The target is the DUF2493 domain-containing protein from Klosneuvirinae.

Target sequence: MVNEKHVGIVGYRDYHNYNEFCKIIKEWILKNGNIDMIISGGCKGTDTLAEKYAKENNIPIKLFLPDWDKYGDSAGPIRNKEIVNSSTHLIALPSKKSKGTYTTIQMAKKKKIPIMEKCID

Starting minibinder: DEEEEEEEIIEEIEERMDGAKEAVDILVDAYLDDDDEEDKEERLERLLDQVTSLIEDVFRLFKEKAGNSYYSAGKYAGHVRYILDYVEERLNQ

Computed backbone of the complex, before any changes:
């Protein structure tokens, strides 16, 4: 029986090292198998790297964009809950300076989805 | 029409405040569910900063949209009190 892997990728907003990002994703694939869909928040940094990776590797991507007009600053946490709810697995790339990524990690832990957490600094 | 315009402004502010309440719930849950004792005081400070920022975001919307509406000012204050009471209750379990 084949289980599709819908992988949420979350992380630091100022993370721009694509070569390192690719190595991390390949490490995940070696351990877990192929990614069937990438789920991203559509923001800068890690989210942009995930979009680039999906495009270059012909992996479908699903975006959960923050609704800034409706929710203002609350859009981030609300959108991150949507990411977790749609993900079968999570790859989290926090910085030691991150605030929102750790909240997303806690949500994923509560839902007991597998998490690969790798601090990028 | 003055009445229709005021109702639309109230609805917009109410939507933003409902979002803030949902975000606060998410943030408080994440803080309380974290079993890591390391940096617990710093994480609490970050939670309180985040809650304050969300309240200020709604205040900026209120100032932009409501301006001189006395009714909207009272409604905003009531929502802020609700959020702060909720946070206090959750943290003092």
């Amino acid at each position: 029986m084949v289980n599709e892997k819908h992988v949420g990728i979350v992380g630091y907003r100022d993370y721009h090292n694509y070569n390192e990002f690719c190595k991390i994703i390949k490490e995940w694939i070696l351990k877990n198998g192929n990614i069937d869909m990438i789920i991203s928040g559509g923001c800068k940094g890690t989210d942009t790297l995930a979009e680039k990776y999906a495009k270059e590797n012909n992996i479908p991507i699903k975006l959960f964009l923050p609704d800034w007009d409706k929710y203002g600053d609350s859009a981030g946490p609300i959108r991150n809950k949507e990411i977790v709810n749609s993900s079968t697995h999570l790859i989290a790339l926090p910085s030691k300076k991150s605030k929102g990524t750790y909240t997303t990690i806690q949500m994923a832990k509560k839902k007991k989805i597998p998490i690969m957490e790798k601090c990028i600094d | 029409d003055e009445e229709e315009e005021e109702e639309e402004i109230i609805e917009e502010i109410e939507e933003r405040m409902d979002g803030a309440k949902e975000a606060v719930d998410i943030l408080v849950d994440a803080y309380l569910d974290d079993d890591d004792e390391e940096d617990k005081e710093e994480r609490l400070e970050r939670l309180l900063d985040q809650v304050t920022s969300l309240i200020e975001d709604v205040f900026r919307l209120f100032k932009e949209k409501a301006g001189n509406s006395y009714y909207s000012a009272g409604k905003y204050a009531g929502h802020v009190r609700y959020i702060l009471d909720y946070v206090e209750e959750r943290l003092n379990q």

All structures and shifts in binding described here are computed predictions, and none has been measured.

## Candidate 1

Do A20→L and I26→N make a stronger binder than the starting reference, or a weaker one?

A far weaker one is predicted, so the reference stays. Binder I26 rests against target P77, I78, K81 and M107, while A20 grazes target S74. The variant cannot be placed reliably. Polar asparagine probably suits that largely hydrophobic patch poorly, though leucine may also cause crowding.

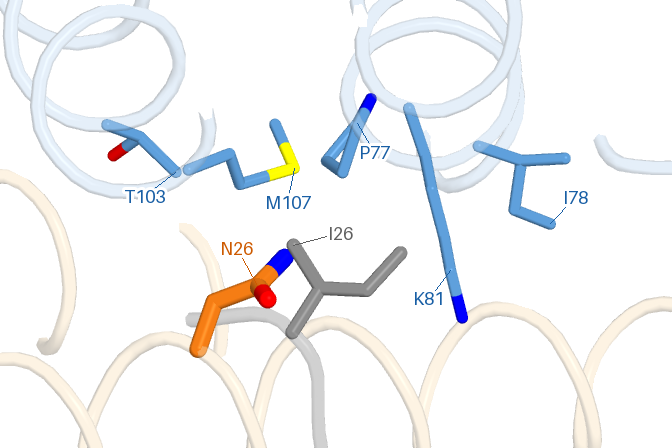
I26→N overlaid on the reference pose, with the old side chain gray, the new one orange, and target P77, I78, K81 and M107 blue. Dashes in these pictures mark polar contacts in a single prediction; a bond that most other predictions lack is treated as absent in the text.

## Candidate 2

Does L54→I render the binder less effective?

No, it is predicted to be about equally effective, and the reference stays. Leucine contacts target D73 and S74, whereas isoleucine keeps only D73, and binder S53 gains a hydrogen bond to that aspartate. These similarly sized hydrophobic residues seem interchangeable here.

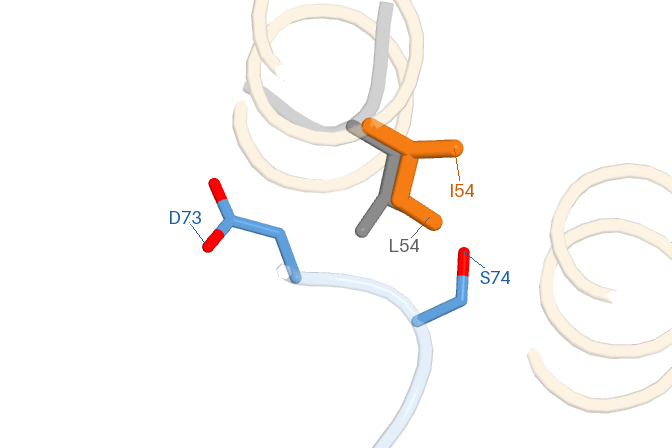
L54→I beside target D73 and S74.

## Candidate 3

Can E12→Q be regarded as beneficial for engaging the target?

Yes, it is predicted to help, and this becomes the reference. Glutamate has no steady target contact, while glutamine brushes target D69. Removing a negative charge near that aspartate may ease repulsion.

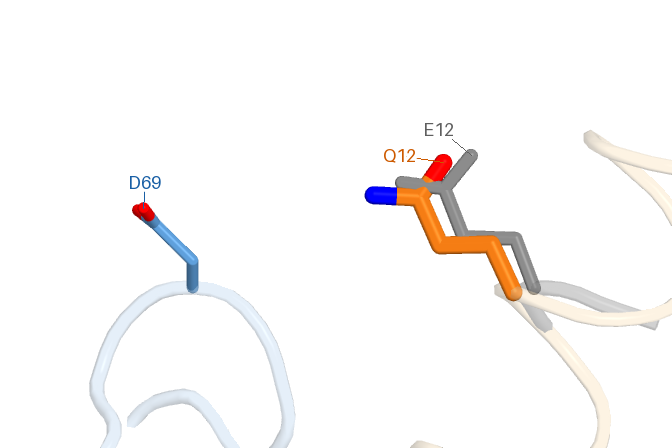
E12→Q beside target D69.

## Candidate 4

Does L27→Q make the design bind better?

No, predicted binding is worse, so leucine stays. Packing against target T103 gives way to a hydrogen bond, and binder I26 loses contact with target I78. The new bond apparently does not repay the lost hydrophobic packing.

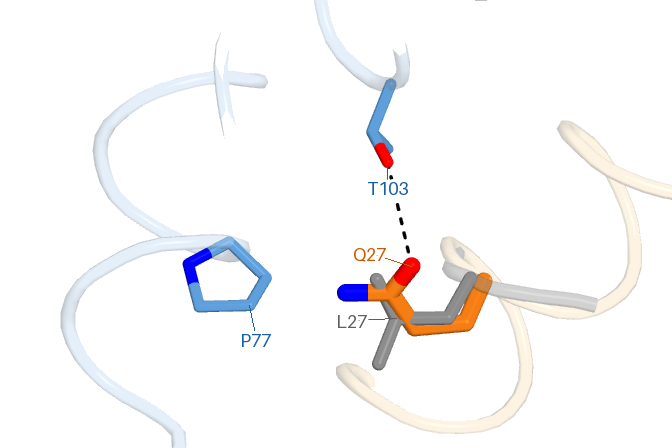
L27→Q beside target P77 and T103.

## Candidate 5

Do E22→Y, L27→F and D29→S compromise binding relative to the reference?

Yes, severely in the prediction, and all are dropped. In the reference, binder E22 lies against target I78, L27 meets target T103, and D29 forms a salt bridge with target K110. The variant has no dependable pose. Aromatic bulk or the missing charge could be responsible.

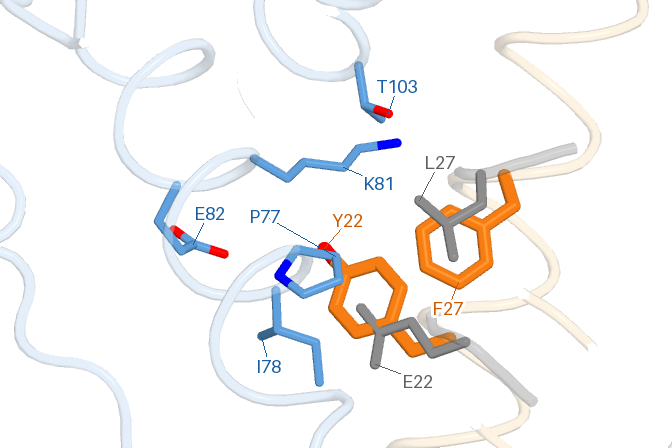
E22→Y and L27→F near target P77, I78, K81 and T103.

## Candidate 6

Is the G19→T variant a stronger binder than the reference, or a weaker one?

It is computed to be far weaker, so glycine stays. G19 lightly touches target Y71, S74 and I78. Threonine presses on Y71, and contacts shift elsewhere, with binder A30 leaving target T103. Having no side chain probably lets glycine bring the first helix close to the target.

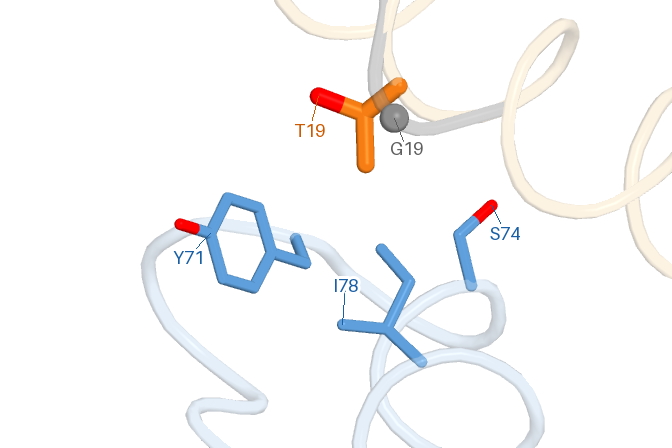
G19→T among target Y71, S74 and I78.

## Candidate 7

Does A23→V make the binder less effective?

Yes, far less by prediction, and alanine stays. A23 sits against target S74 and P77. Valine also reaches target I78, but binder I26 loses that contact, and binder D33 loses its salt bridge to target K110. The branched side chain may wedge the helix out of position.

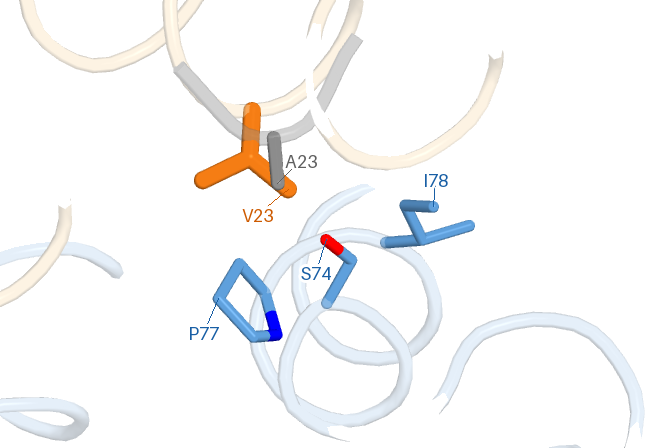
A23→V beside target S74, P77 and I78.

## Candidate 8

Can D33→A, L54→I and Y70→Q together be considered beneficial?

Yes, predicted binding improves, and all three enter the reference. Binder A33 packs against target K110 in place of a salt bridge, while neighbouring D34 gains a bridge to target K109. I54 only skims target D73 and S74, and binder position 70 has no steady contact before or after. L54→I alone was roughly neutral, which suggests the other changes matter, but neither is tested separately.

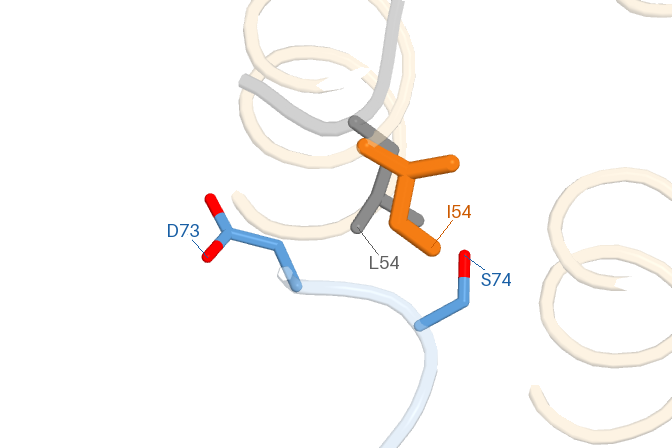
L54→I near target D73 and S74.

## Candidate 9

Do A30→L, S53→Q and I54→A improve binding?

No, modelled binding falls sharply, and the reference stands. Binder A30 contacts target Q106, S53 hydrogen-bonds to target D73, and I54 brushes target D73 and S74. With no trustworthy pose for the variant, crowding by leucine is only one possible explanation.

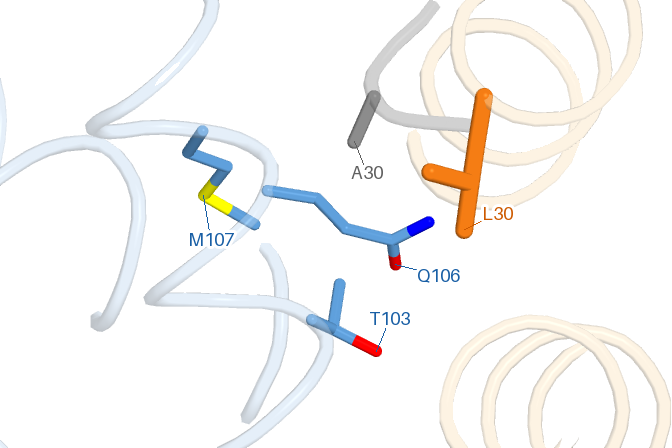
A30→L overlaid on the reference pose, near target T103, Q106 and M107.

## Candidate 10

Do G19→M and A33→D compromise binding?

Yes, the predicted loss is large, and neither is kept. Methionine settles against target Y71 and I78, which glycine only grazes. Binder D33 regains its salt bridge to target K110, but binder D29 and D34 lose theirs. Given the threonine result, bulk at position 19 is the likelier cause.

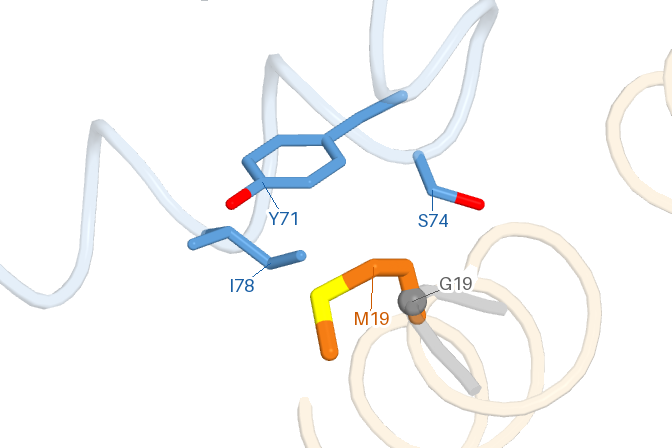
G19→M among target Y71, S74 and I78.

## Candidate 11

Which better describes the variant with I26→T and R60→E: stronger than the reference, or weaker?

Far weaker, as modelled, so it is set aside. The smaller threonine keeps target K81 and M107 but loses P77 and I78. Glutamate at binder position 60 gives up the salt bridge to target D73 and makes no steady contact. Either loss could matter.

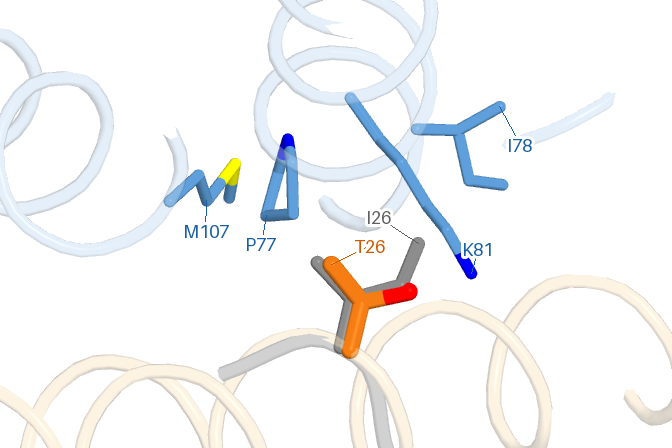
I26→T beside target P77, I78, K81 and M107.

## Candidate 12

Do A23→T, I26→M and R46→K leave the binder less effective?

Yes, much less effective in the prediction, and the reference stays. The changes affect both A23 and I26 around target P77, as well as binder R46, which leans on target K99 and Y102. No reliable pose emerges. Threonine is branched like valine and may crowd position 23 similarly, but its effect is not isolated.

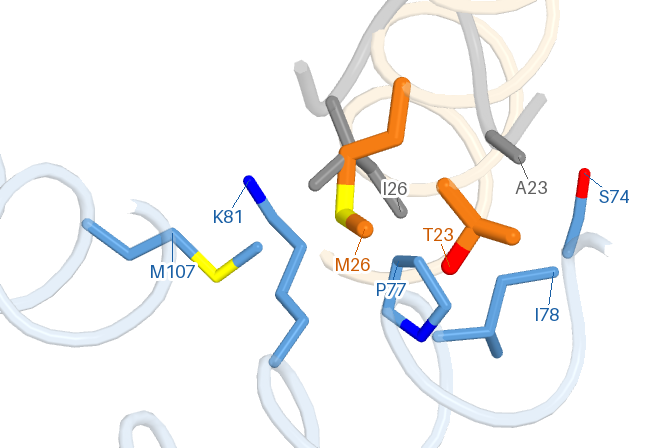
I26→M and A23→T near target S74, P77, I78, K81 and M107.

## Candidate 13

Can E15→F be regarded as beneficial?

No, it is predicted to be detrimental, and glutamate stays. Phenylalanine keeps the contact with target K70 and adds target Y71, so packing does not explain the loss. A negative charge may simply suit the nearby lysine better.

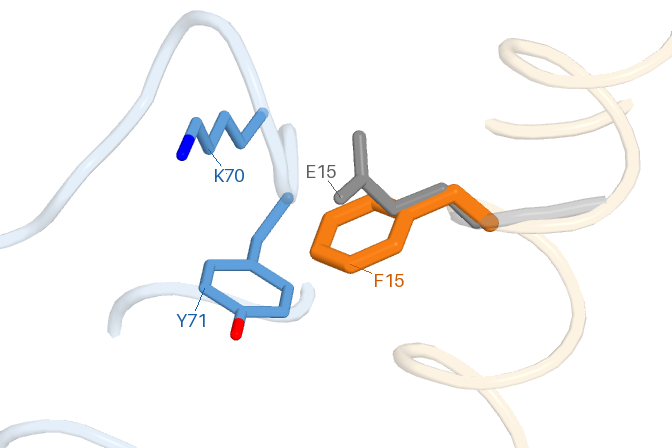
E15→F beside target K70 and Y71.

## Candidate 14

Do R43→N and S53→N make the design bind better?

Yes, computed binding goes up, and both join the reference. Binder position 43 grazes target Q106 either way, and position 53 trades its hydrogen bond to target D73 for a light touch. The benefit may be indirect: binder D34 gains a hydrogen bond to target Q106, R46 gains one to the backbone of target S98, and D49 packs against target K99. Binder D29, however, loses its bridge to target K110.

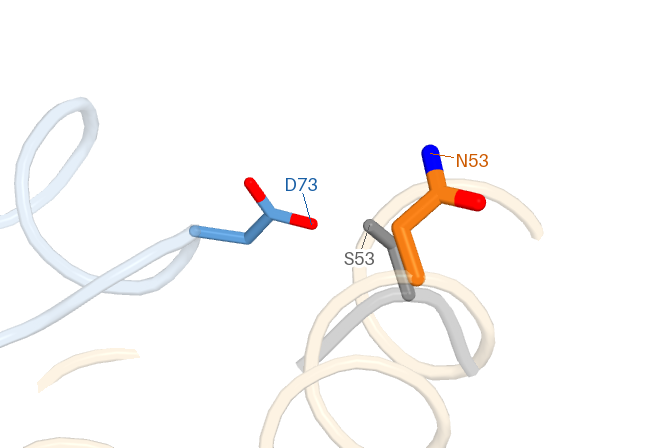
S53→N beside target D73.

## Candidate 15

Do A20→V, D49→E and R60→L compromise binding?

Yes, a large drop is predicted, and none is kept. Valine still only brushes target S74, and glutamate preserves the packing and salt bridge with target K99. Leucine loses the bridge to target D73, the most visible suspect, although added bulk at binder position 20 could contribute.

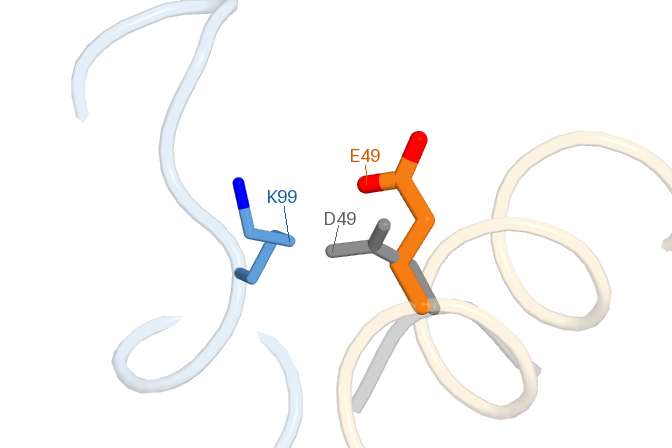
D49→E beside target K99.

## Candidate 16

Do E45→K, N53→S and Y71→K give a stronger binder or a weaker one?

A weaker one is expected, so the reference holds. Serine restores the hydrogen bond to target D73, and binder positions 45 and 71 have no steady contact in either design. These contacts do not explain the decline, though added positive charge may be unwelcome near a lysine-rich site.

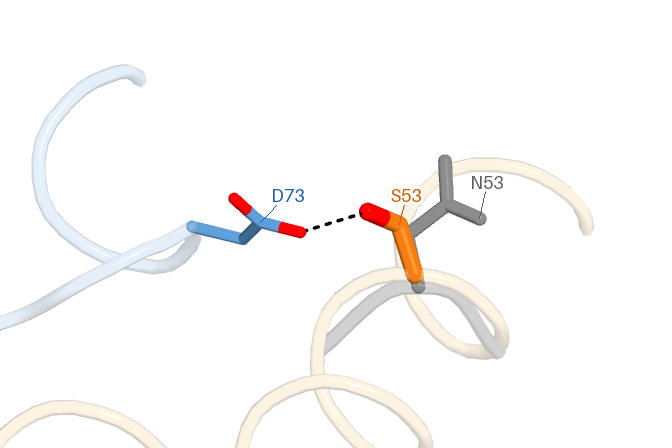
N53→S beside target D73.

## Candidate 17

Do I26→F, I54→S and R60→A render the binder less effective?

Yes, far less by prediction, and all are discarded. They put a ring where I26 meets the target's hydrophobic patch, make the lightly touching position 54 polar, and remove the arginine that pairs with target D73. The variant's placement is uncertain, and the effects cannot be separated.

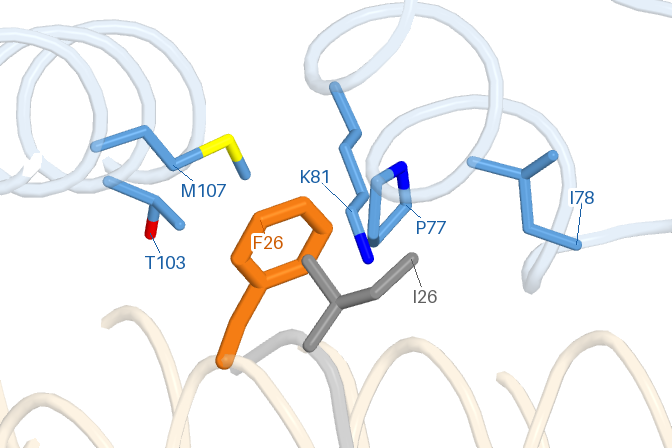
I26→F overlaid on the reference pose, near target P77, I78, K81 and M107.

## Candidate 18

Can A23→M be considered beneficial?

No, it is predicted to be strongly detrimental, and alanine stays. Methionine still meets target S74 and P77, but binder I26 and L27 both lose P77, and L27 also loses target T103. Despite new contacts elsewhere, the larger residue seems to displace its neighbours, as valine does.

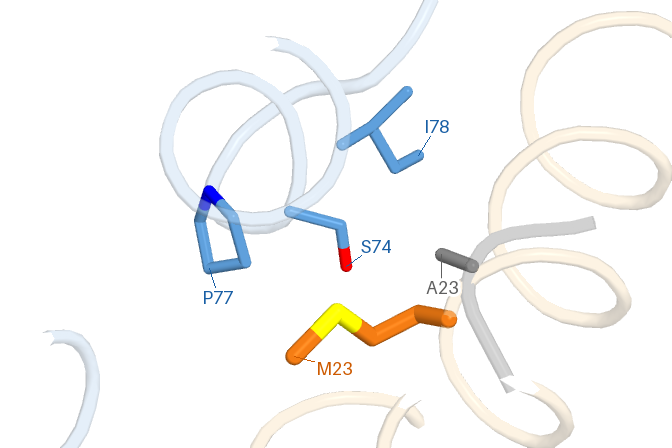
A23→M beside target S74, P77 and I78.

## What the predictions favor

The best design is candidate 14, which carries E12→Q, D33→A, R43→N, S53→N, L54→I and Y70→Q. It is predicted to bind far better than the start, with a confidently modelled interface.

Final sequence: DEEEEEEEIIEQIEERMDGAKEAVDILVDAYLADDDEEDKEENLERLLDQVTNIIEDVFRLFKEKAGNSQYSAGKYAGHVRYILDYVEERLNQ

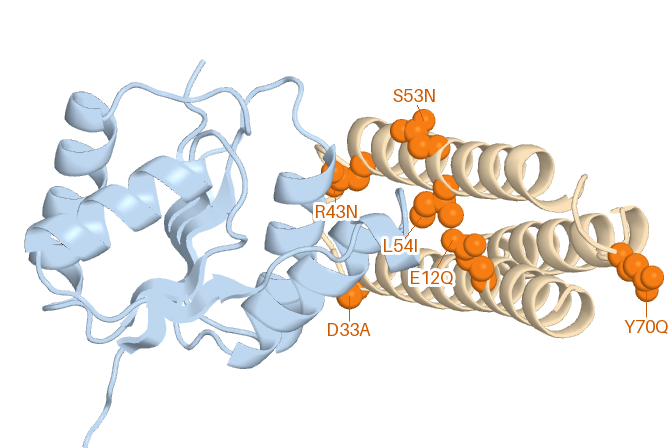
The final complex, with the target pale blue, the binder pale orange, and side chains that differ from the start as orange spheres.

The predictions favor a first helix that lies close against target S74, P77 and I78. That calls for glycine at binder position 19 and alanine at 23, followed by aliphatic side chains: I26 against target P77, I78, K81 and M107, and L27 against target P77 and T103. Single changes support the choices at 19, 23 and 27. Every replacement of I26 fares badly, but always alongside other changes.

Around this core, the favored design matches charges. Binder E15, D34 and D49 pair with target K70, K109 and K99 respectively, and binder R60 pairs with target D73. Binder R16, R46 and D57 hydrogen-bond to the target's backbone, and neutral glutamine is preferred to glutamate at binder position 12.

The predictions argue against bulk at 19 or 23, polar residues in the hydrophobic core, phenylalanine in place of E15 and, less certainly, removing R60. An added contact appears to be worth little if it disturbs the close fit of the first helix.